A binder at this site has to cover a largely nonpolar patch of helix surface while accommodating the acidic and basic side chains around it. The target is a response regulator from Mycobacteriales, and the binder is a 72-residue minibinder that meets it with helix 1, helix 3 and a loop. All structures and outcomes here are computed, and none has been measured.

Target: MTLMNEMRDIASIAADMASTDTSVRVRGAIDFLRLEARCDTFLLAYKTPGAKGFNLITSVGYSEPVARYLTSDIQAKPEFTKQFADQTRVWDWDDVPEFYDSYSGAEVLRPEGFTNGFLMVLHDGAGDMVGMCQGNMERPDFTPRNRSTVEAVRPLFTKYVTKLRTRARARLTPREQEILALLRSGLSNAEISDRLYLSPRTVSTHVERVLRKLGVANRVAAAVQATELELLDAGRDAVTPLP

Starting binder: GISPILNAVLSYFANVLARRYGRDFEEVRKIVFETFDEHFGPLVSDDDDDDDINLSVDDFEALLQLVADKLN

Here is the predicted structure of the unmutated complex.
Amino acid sequence: MTLMNEMRDIASIAADMASTDTSVRVRGAIDFLRLEARCDTFLLAYKTPGAKGFNLITSVGYSEPVARYLTSDIQAKPEFTKQFADQTRVWDWDDVPEFYDSYSGAEVLRPEGFTNGFLMVLHDGAGDMVGMCQGNMERPDFTPRNRSTVEAVRPLFTKYVTKLRTRARARLTPREQEILALLRSGLSNAEISDRLYLSPRTVSTHVERVLRKLGVANRVAAAVQATELELLDAGRDAVTPLP
Amino acid sequence: GISPILNAVLSYFANVLARRYGRDFEEVRKIVFETFDEHFGPLVSDDDDDDDINLSVDDFEALLQLVADKLN
């Protein structure tokens, strides 16, 4: 491979990061992180207010079970406490020495071959968390330069995640918001039909649309998101157990 | 001003070139940034959207070639 071929490949990544299309810029930035920061894997997710977990936007290199784990209620896990308590920095496993032998380290990530990783919380101008990204690597080093590169992409990822989160919230119609609130309360479709004076078919259609717009697989997941959103908006913990 | 993303990209270019030409990283990084400012500084706007980079693949390739010419 010639120097010119390598330079063109690097220039292509740089040009993607310069694209006028934000999604292309984000993909370029992910490719850049994996090249420069030597991340074998990467994921990006947004936070729905009130949700315990995260909504996956993209995952590169992780198996599906690991990506699902990393977007679950990791804020409740002791090995993630520091990272979510101080959202102003990039955290790696050397910053959190208990991580390596924790459940997340020893039982989930190390069996996949990873020996280090990073987490960066994304927050808006008011300081509210809008999302996060993570990466893991088989090599044990995560250098100050690697950290600086991850920090450099924070504004781009924050902007993108914020737009996706806003679009997700804005796409529910008033009727769909009503349906979501009743799903949160645990009502069946028949009970919703009776409450809203809608046919069972109409309720089913609205529920399907709500699930699709929230990016969730079933009504239980939708109810969890609705409950957590309501509790955070009211300043309360998300505490409603689901069957 | 230079965005944090552009700074990271130019520093990465410096790392690649320093390794290829057997030169000191900080020396090459200085050359990369000076060459960029000289040839592309006016093309990087200081608007409200500070994370925008209005450069093409050809612009970045030209930058890399200009720096490579200076190193040898």
């Amino acid at each position: 491979m010639t120097l010119m071929n390598e330079m063109r490949d690097i220039a292509s990544i740089a040009a993607d990061m310069a694209s006028t299309d934000t999604s292309v810029r984000v993909r370029g930035a992910i490719d850049f992180l994996r090249l420069e920061a030597r991340c074998d894997t990467f994921l990006l997710a947004y936070k729905t207010p009130g949700a315990k977990g995260f909504n996956l936007i993209t995952s590169v290199g992780y198996s599906e079970p690991v990506a699902r784990y990393l977007t679950s209620d990791i804020q409740a896990k002791p090995e993630f406490t520091k990272q979510f308590a101080d959202q102003t920095r990039v955290w790696d496993w050397d910053d959190v020495p208990e991580f390596y032998d924790s459940y997340s380290g020893a039982e989930v990530l190390r069996p996949e071959g990873f020996t280090n990783g990073f987490l960066m919380v994304l927050h808006d101008g008011a300081g509210d968390m809008v999302g996060m990204c993570q990466g893991n690597m088989e090599r044990p080093d995560f250098t100050p330069r690697n950290r600086s590169t991850v920090e450099a992409v924070r504004p781009l990822f924050t902007k993108y995640v914020t737009k996706l989160r806003t679009r997700a919230r804005a796409r529910l119609t008033p009727r769909e918001q009503e349906i979501l609130a009743l799903l949160r309360s645990g009502l069946s479709n028949a009970e919703i039909s009776d409450r809203l004076y809608l046919s069972p078919r109409t309720v089913s259609t609205h529920v399907e649309r709500v699930l699709r717009k929230l990016g969730v697989a079933n009504r239980v997941a939708a109810a969890v998101q609705a409950t957590e959103l309501e509790l955070l908006d009211a300043g309360r913990d998300a505490v409603t157990p689901l069957p | 001003g230079i965005s944090p993303i552009l700074n990271a990209v130019l520093s990465y270019f410096a790392n690649v070139l320093a390794r290829r030409y057997g030169r000191d990283f900080e020396e090459v990084r200085k050359i990369v940034f000076e060459t960029f400012d000289e040839h592309f500084g006016p093309l990087v706007s200081d608007d409200d959207d500070d994370d925008d980079i209005n450069l093409s693949v050809d612009d970045f390739e030209a930058l890399l070639q200009l720096v490579a010419d200076k190193l040898n």

Each mutant is made from, and compared with, the reference, meaning the best design so far. Mutations are always in the binder.

## Mutant 1

Tyr12, on helix 1, changes to Phe. The tyrosine lies against target Ile10, Phe32, Leu35 and Glu36.

The predicted effect is positive, and this becomes the reference. Phe12 keeps these neighbours except Leu35, and binder Asn15 gains a hydrogen bond to target Glu36. This mostly nonpolar spot probably suits the ring better without its hydroxyl.

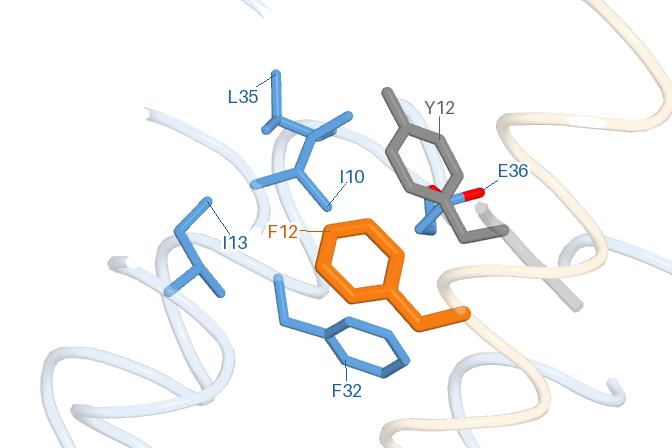
Tyr12 (gray) to Phe (orange), with target Ile10, Ile13, Phe32, Leu35 and Glu36 in blue. Only one of the repeated predictions is pictured each time, with dashes for its possible hydrogen bonds; a bond that most other predictions lack is treated as absent in the text.

## Mutant 2

The mutations are Ala8 to Gly, Arg19 to Glu and Gln65 to Glu. Ala8 grazes target Phe32 and Ala152, Arg19 sits near the like-charged target Arg145, and Gln65 brushes target Met4 and Met7.

Together they are expected to hurt badly. The binder cannot be placed reliably, so no contacts explain the loss. Glycine may destabilize helix 1, but its effect is not isolated.

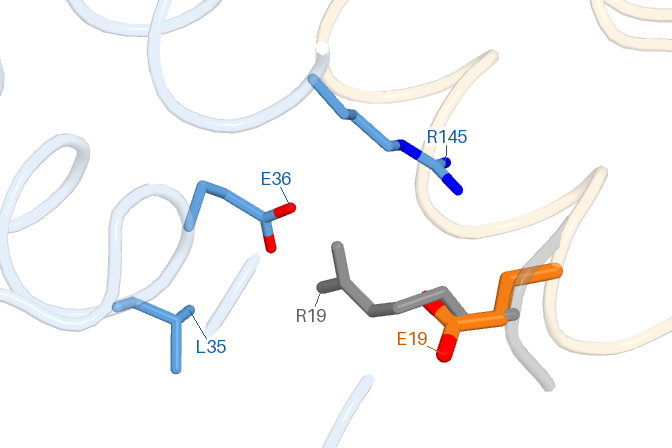
Arg19 to Glu, with target Leu35, Glu36 and Arg145.

## Mutant 3

This mutant combines Ile5 to Trp, Phe12 to Leu and Phe60 to Ile. Ile5 touches target Met17, Phe12 meets target Ile10, Phe32 and Glu36, and Phe60, on helix 3, covers target Ala11, Ala14 and Ala15.

The predicted effect is strongly negative, and no dependable binding arrangement emerges. Reshaping three nonpolar side chains at once may spoil the fit.

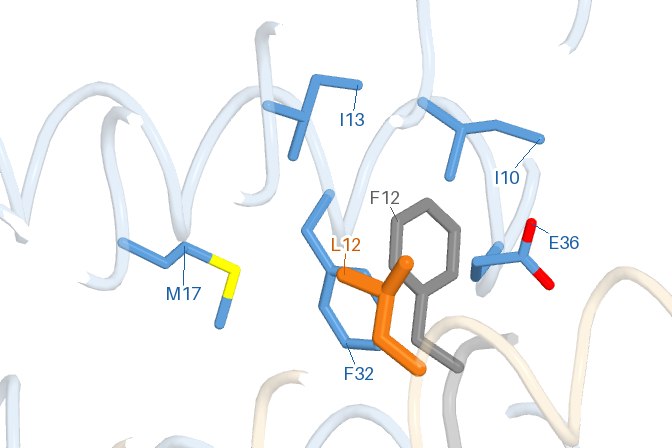
Phe12 to Leu, with target Ile10, Ile13, Met17, Phe32 and Glu36.

## Mutant 4

Asn7 to Asp comes with Phe60 to Glu and Leu64 to Tyr. Asn7 has no steady partner, Phe60 covers the target's alanines, and Leu64 rests on target Met7 and Ile10.

The set is expected to hurt greatly, and the binder's position becomes uncertain. A carboxylate facing alanine methyl groups would lose water without gaining a partner, which is one plausible cause.

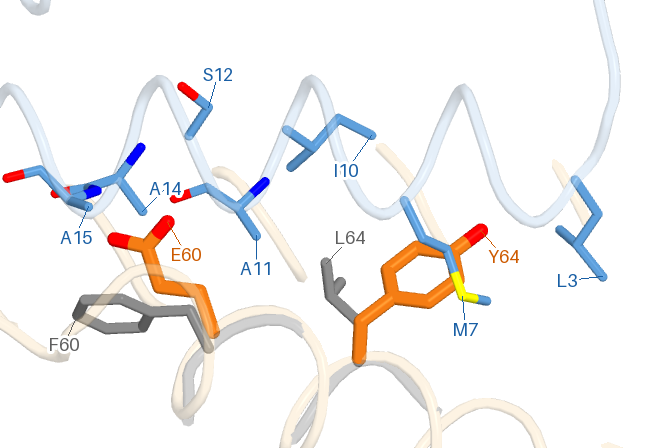
Phe60 to Glu and Leu64 to Tyr, laid onto the reference pose, with target Met7, Ile10, Ala11, Ala14 and Ala15.

## Mutant 5

The mutations are Ile5 to Tyr, Phe12 to Trp and Glu61 to Ala. Ile5 contacts target Met17, Phe12 lies by target Ile10 and Phe32, and Glu61 forms a salt bridge with target Arg8.

A large negative effect is predicted, with no trustworthy complex to inspect. The bigger rings may crowd the interface, and alanine cannot supply the salt bridge.

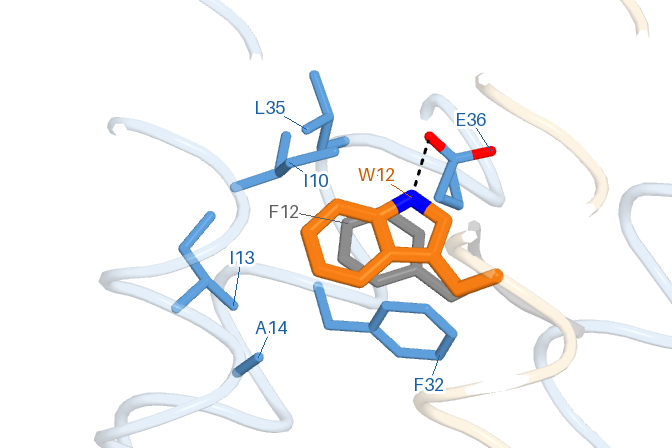
Phe12 to Trp, with target Ile10, Ile13, Phe32, Leu35 and Glu36.

## Mutant 6

Phe12 to Val joins Arg19 to Met and, in the loop, Ile53 to Val. Phe12 touches target Ile10, Phe32 and Glu36, Arg19 is near target Arg145, and Ile53 meets target Ala18.

This is expected to hurt severely. The binder shifts, Val12 touches target Met17 and Phe32, and binder Asn15 loses its bond to target Glu36. Met19 lies against target Arg145, while Val53 retains target Ala18. Valine may be too small to replace the ring at position 12.

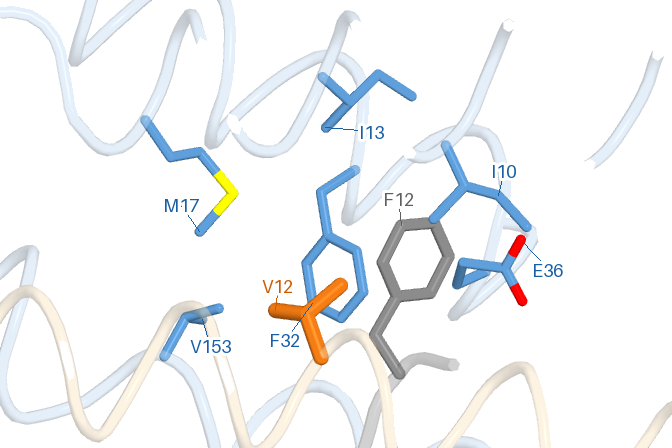
Phe12 to Val, with target Ile10, Met17, Phe32 and Glu36.

## Mutant 7

This mutant carries Ala8 to Val, Arg20 to Gln and Leu64 to Ala. Ala8 just reaches target Phe32 and Ala152, Arg20 touches target Leu3 and pairs with Glu6, and Leu64 contacts target Met7 and Ile10.

The predicted effect is negative. Val8 sits more firmly against its neighbours, but Gln20 trades the salt bridge for a hydrogen bond, and Ala64 loses target Ile10. Those losses probably outweigh the gain.

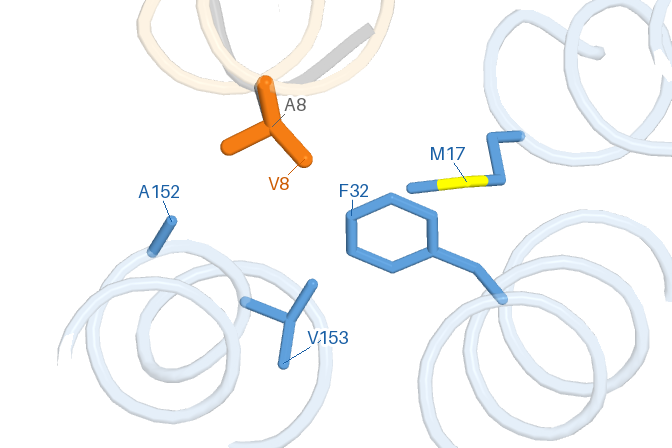
Ala8 to Val, with target Met17, Phe32, Ala152 and Val153.

## Mutant 8

Val16, which touches target Ile10 from helix 1, changes to Tyr.

The mutation is expected to help and is carried forward. Tyr16 keeps that contact, lies against target Glu6 and hydrogen-bonds to it. Tyrosine seems suited to this boundary, offering a ring to the nonpolar surface and a hydroxyl to the acid.

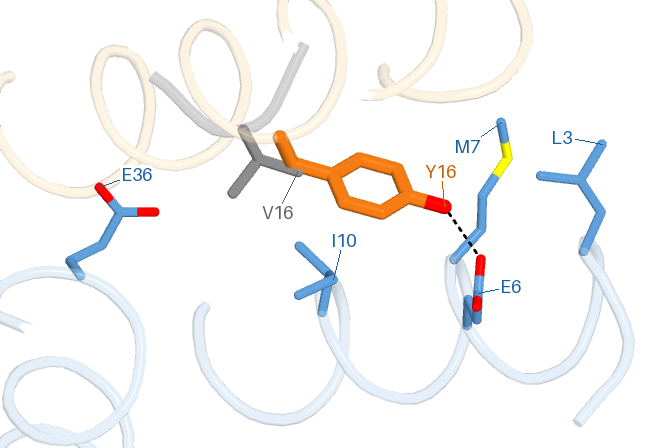
Val16 to Tyr, with target Leu3, Glu6, Met7 and Ile10.

## Mutant 9

The mutations are Val9 to Ile, Asn15 to Arg and Val57 to Glu. Val9 touches target Ala14 and Met17, Asn15 hydrogen-bonds to target Glu36 and Arg145, and Val57 contacts target Arg8, Ala11, Ser12 and Ala15.

With a positive predicted effect, all three enter the reference. Ile9 keeps the same partners, while salt bridges link Arg15 to target Glu36 and Glu57 to target Arg8. These pairs may outweigh repulsion between Arg15 and target Arg145, though no single mutation can be credited.

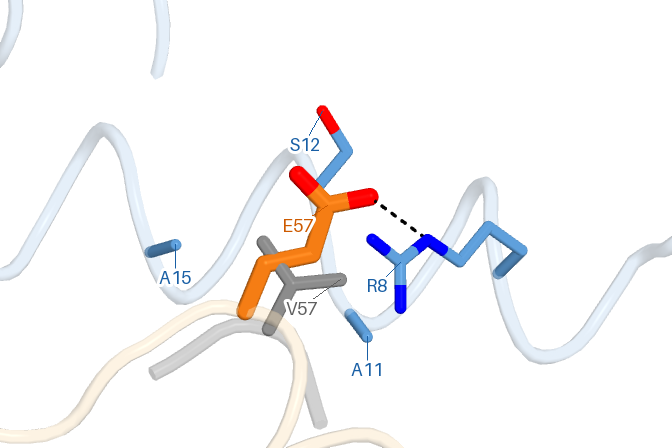
Val57 to Glu, with target Arg8, Ala11, Ser12 and Ala15.

## Mutant 10

Pro4, which brushes target Ala152 from the start of helix 1, changes to Arg.

The predicted effect is neutral, so the reference stays. Arg4 only skims target Glu151, Ala152 and Pro155, apparently too lightly to matter.

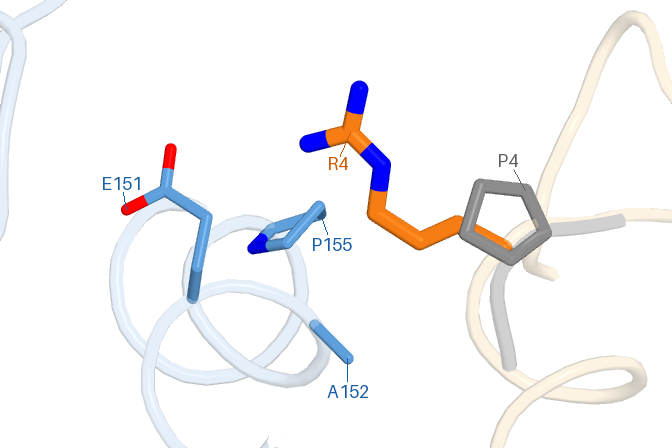
Pro4 to Arg, with target Glu151, Ala152 and Pro155.

## Mutant 11

Gln65 to Met alters a helix 3 residue that grazes target Met7.

It is expected neither to help nor to hurt, and is not kept. Met65 reaches target Met4 and binder Arg20 pairs with target Glu6, but binder Leu64 loses target Ala11. These changes may cancel.

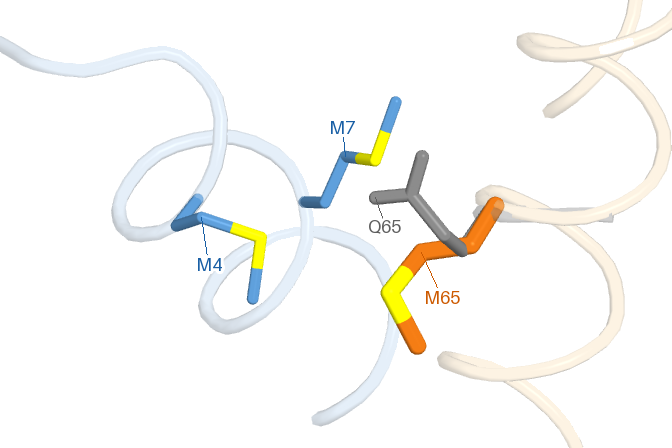
Gln65 to Met, with target Met4 and Met7.

## Mutant 12

Phe33, on helix 2 and without lasting target contact, changes to Tyr.

Essentially no change is predicted, and the reference stands. Tyr33 also stays clear of the target, which probably explains why.

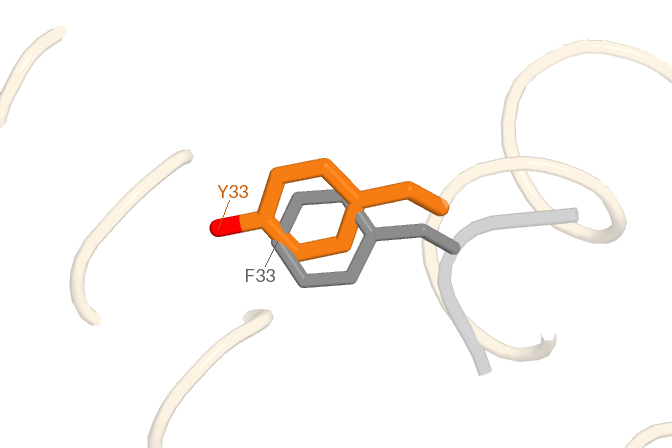
Phe33 to Tyr, with no target residue near enough to draw.

## Mutant 13

Arg15 changes to Phe. The arginine forms a salt bridge with target Glu36 and lies against target Arg145.

The predicted effect is strongly negative. Phe15 instead meets target Ser148, Thr149 and Ala152. Binder Ile5 loses target Met17, and binder Tyr16 loses packing with target Glu6 and Met7. Although binder Arg19 takes over the salt bridge, the ring seems to unsettle how helix 1 sits.

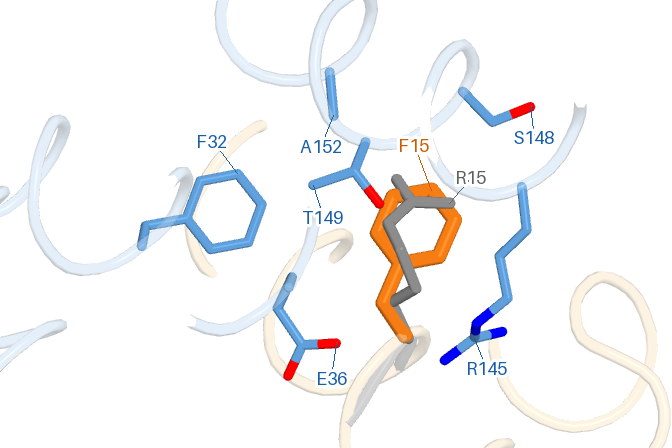
Arg15 to Phe, with the old binder laid onto the new pose, near target Glu36, Arg145, Ser148, Thr149 and Ala152.

## Mutant 14

Arg15 to His comes with Asp58 to Phe and Leu64 to Ile. Arg15 pairs with target Glu36 and Asp58 with target Arg8, while Leu64 touches target Met7, Ile10 and Ala11.

The combination is expected to hurt greatly. His15 hydrogen-bonds to target Glu36 and Arg145, Phe58 finds no steady partner, and Ile64 loses target Ala11. Losing both original salt bridges may contribute, although binder Arg19 and Arg20 gain their own.

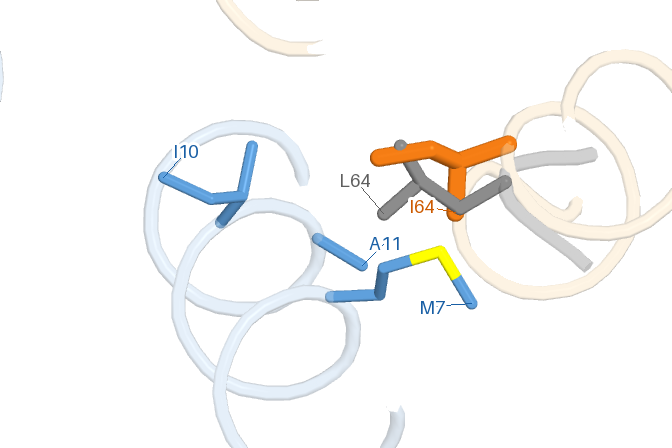
Leu64 to Ile, with target Met7, Ile10 and Ala11.

## Mutant 15

Gln65, in light contact with target Met7, changes to Leu.

The prediction is neutral, and glutamine stays. Leu65 rests more fully on that methionine, suggesting that extra nonpolar contact at this edge is worth little.

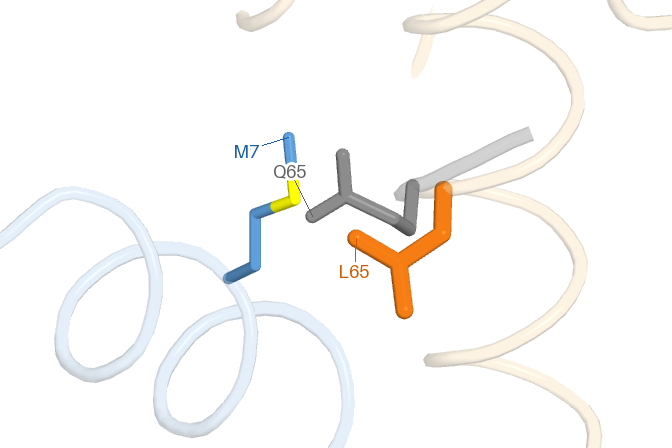
Gln65 to Leu, with target Met7.

## Mutant 16

The mutations are Phe12 to Leu, Phe13 to Tyr and Arg15 to Phe. Phe12 contacts target Ile10, Ile13, Phe32, Leu35 and Glu36, Phe13 touches target Ile10 and Ala14, and Arg15 pairs with target Glu36.

A strongly negative effect is predicted. Leu12 retains only target Phe32, Tyr13 keeps its partners, and Phe15 meets target Arg145, Ser148 and Thr149. Phe15 is damaging alone, so the cost of Leu12's reduced contact is uncertain.

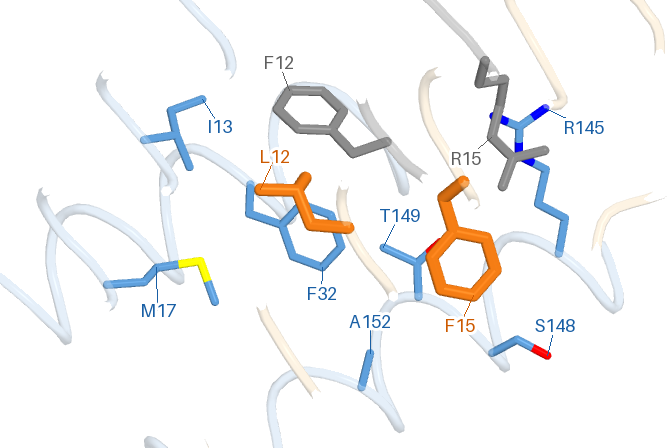
Phe12 to Leu and Arg15 to Phe, with target Ile13, Phe32, Arg145, Ser148 and Thr149.

## Mutant 17

This mutant combines Pro4 to Arg, Ala8 to Ile and Asp47 to Ile. Pro4 skims target Ala152, Ala8 touches target Phe32, and Asp47, in the loop, has no steady partner.

The set is expected to help and becomes the reference. Arg4 rests on target Pro155, Ile8 spans target Phe32 and Ala152, and Ile47 makes no lasting contact. Target Arg25 gains contact with binder Ile5 and a backbone hydrogen bond with binder Asp50. Since Arg4 alone is neutral, better filling by Ile8 is plausible, but the loop mutation may also contribute.

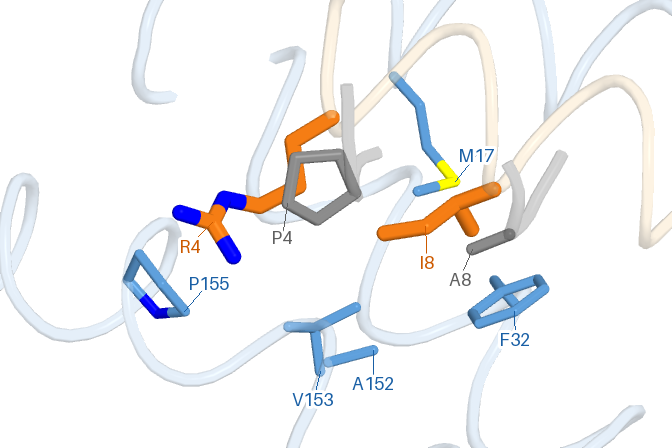
Ala8 to Ile and Pro4 to Arg, with target Phe32, Ala152 and Pro155.

## Mutant 18

Arg4 to Glu joins Arg15 to His and Ile53 to Val. The old residues meet target Pro155, Glu36 and Ala18, respectively.

The predicted effect is negative. Glu4 only grazes target Pro155, His15 replaces the salt bridge with hydrogen bonds, and Val53 keeps target Ala18. The loop loses its backbone bond with target Arg25 and its contact with target Thr20. Weaker charge pairing and a looser loop may share the blame.

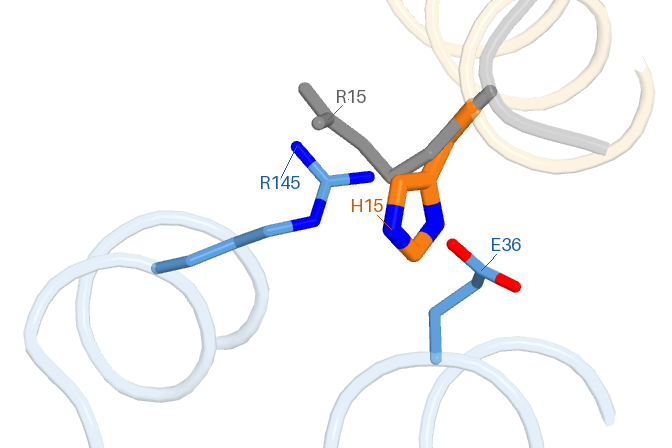
Arg15 to His, with target Glu36 and Arg145.

## What the target wants

The best design is mutant 17, predicted to be far better than the start, with a confidently modelled interface. It carries Pro4 to Arg, Ala8 to Ile, Val9 to Ile, Tyr12 to Phe, Asn15 to Arg, Val16 to Tyr, Asp47 to Ile and Val57 to Glu.

Final binder: GISRILNIILSFFARYLARRYGRDFEEVRKIVFETFDEHFGPLVSDIDDDDDINLSEDDFEALLQLVADKLN

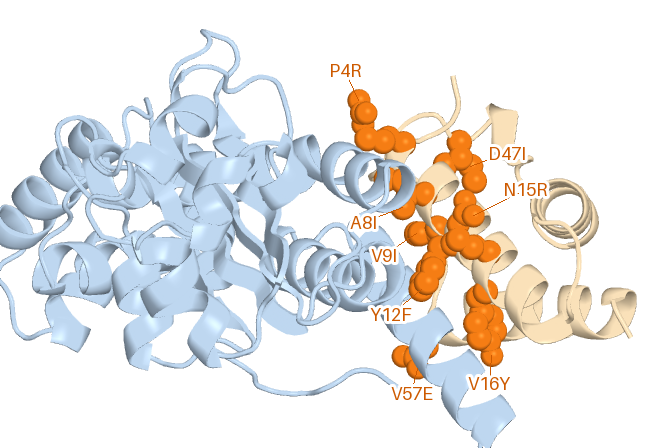
The final complex, with the target pale blue, the binder pale orange and side chains that differ from the start as orange spheres.

The predictions favor a nonpolar centre. On binder helix 1, isoleucines at 5, 8 and 9 and phenylalanines at 12 and 13 cover the surface around target Ile10, Met17 and Phe32. On helix 3, Phe60 and Leu64 cover the target's alanines and Met7. At the rim, they favor complementary polar groups: Arg15 for target Glu36, Tyr16 and Arg20 for target Glu6, and acids at 57, 58 and 61 for target Arg8.

Single mutations support Phe over Tyr at 12, Tyr over Val at 16 and Arg over Phe at 15, while the substitutions tried at 33 and 65 make little difference. Evidence from combined mutations is less certain, but it argues against Leu, Val or Trp at 12, His at 15, Gly at 8, large rings at 5, and replacing Phe60 or Leu64.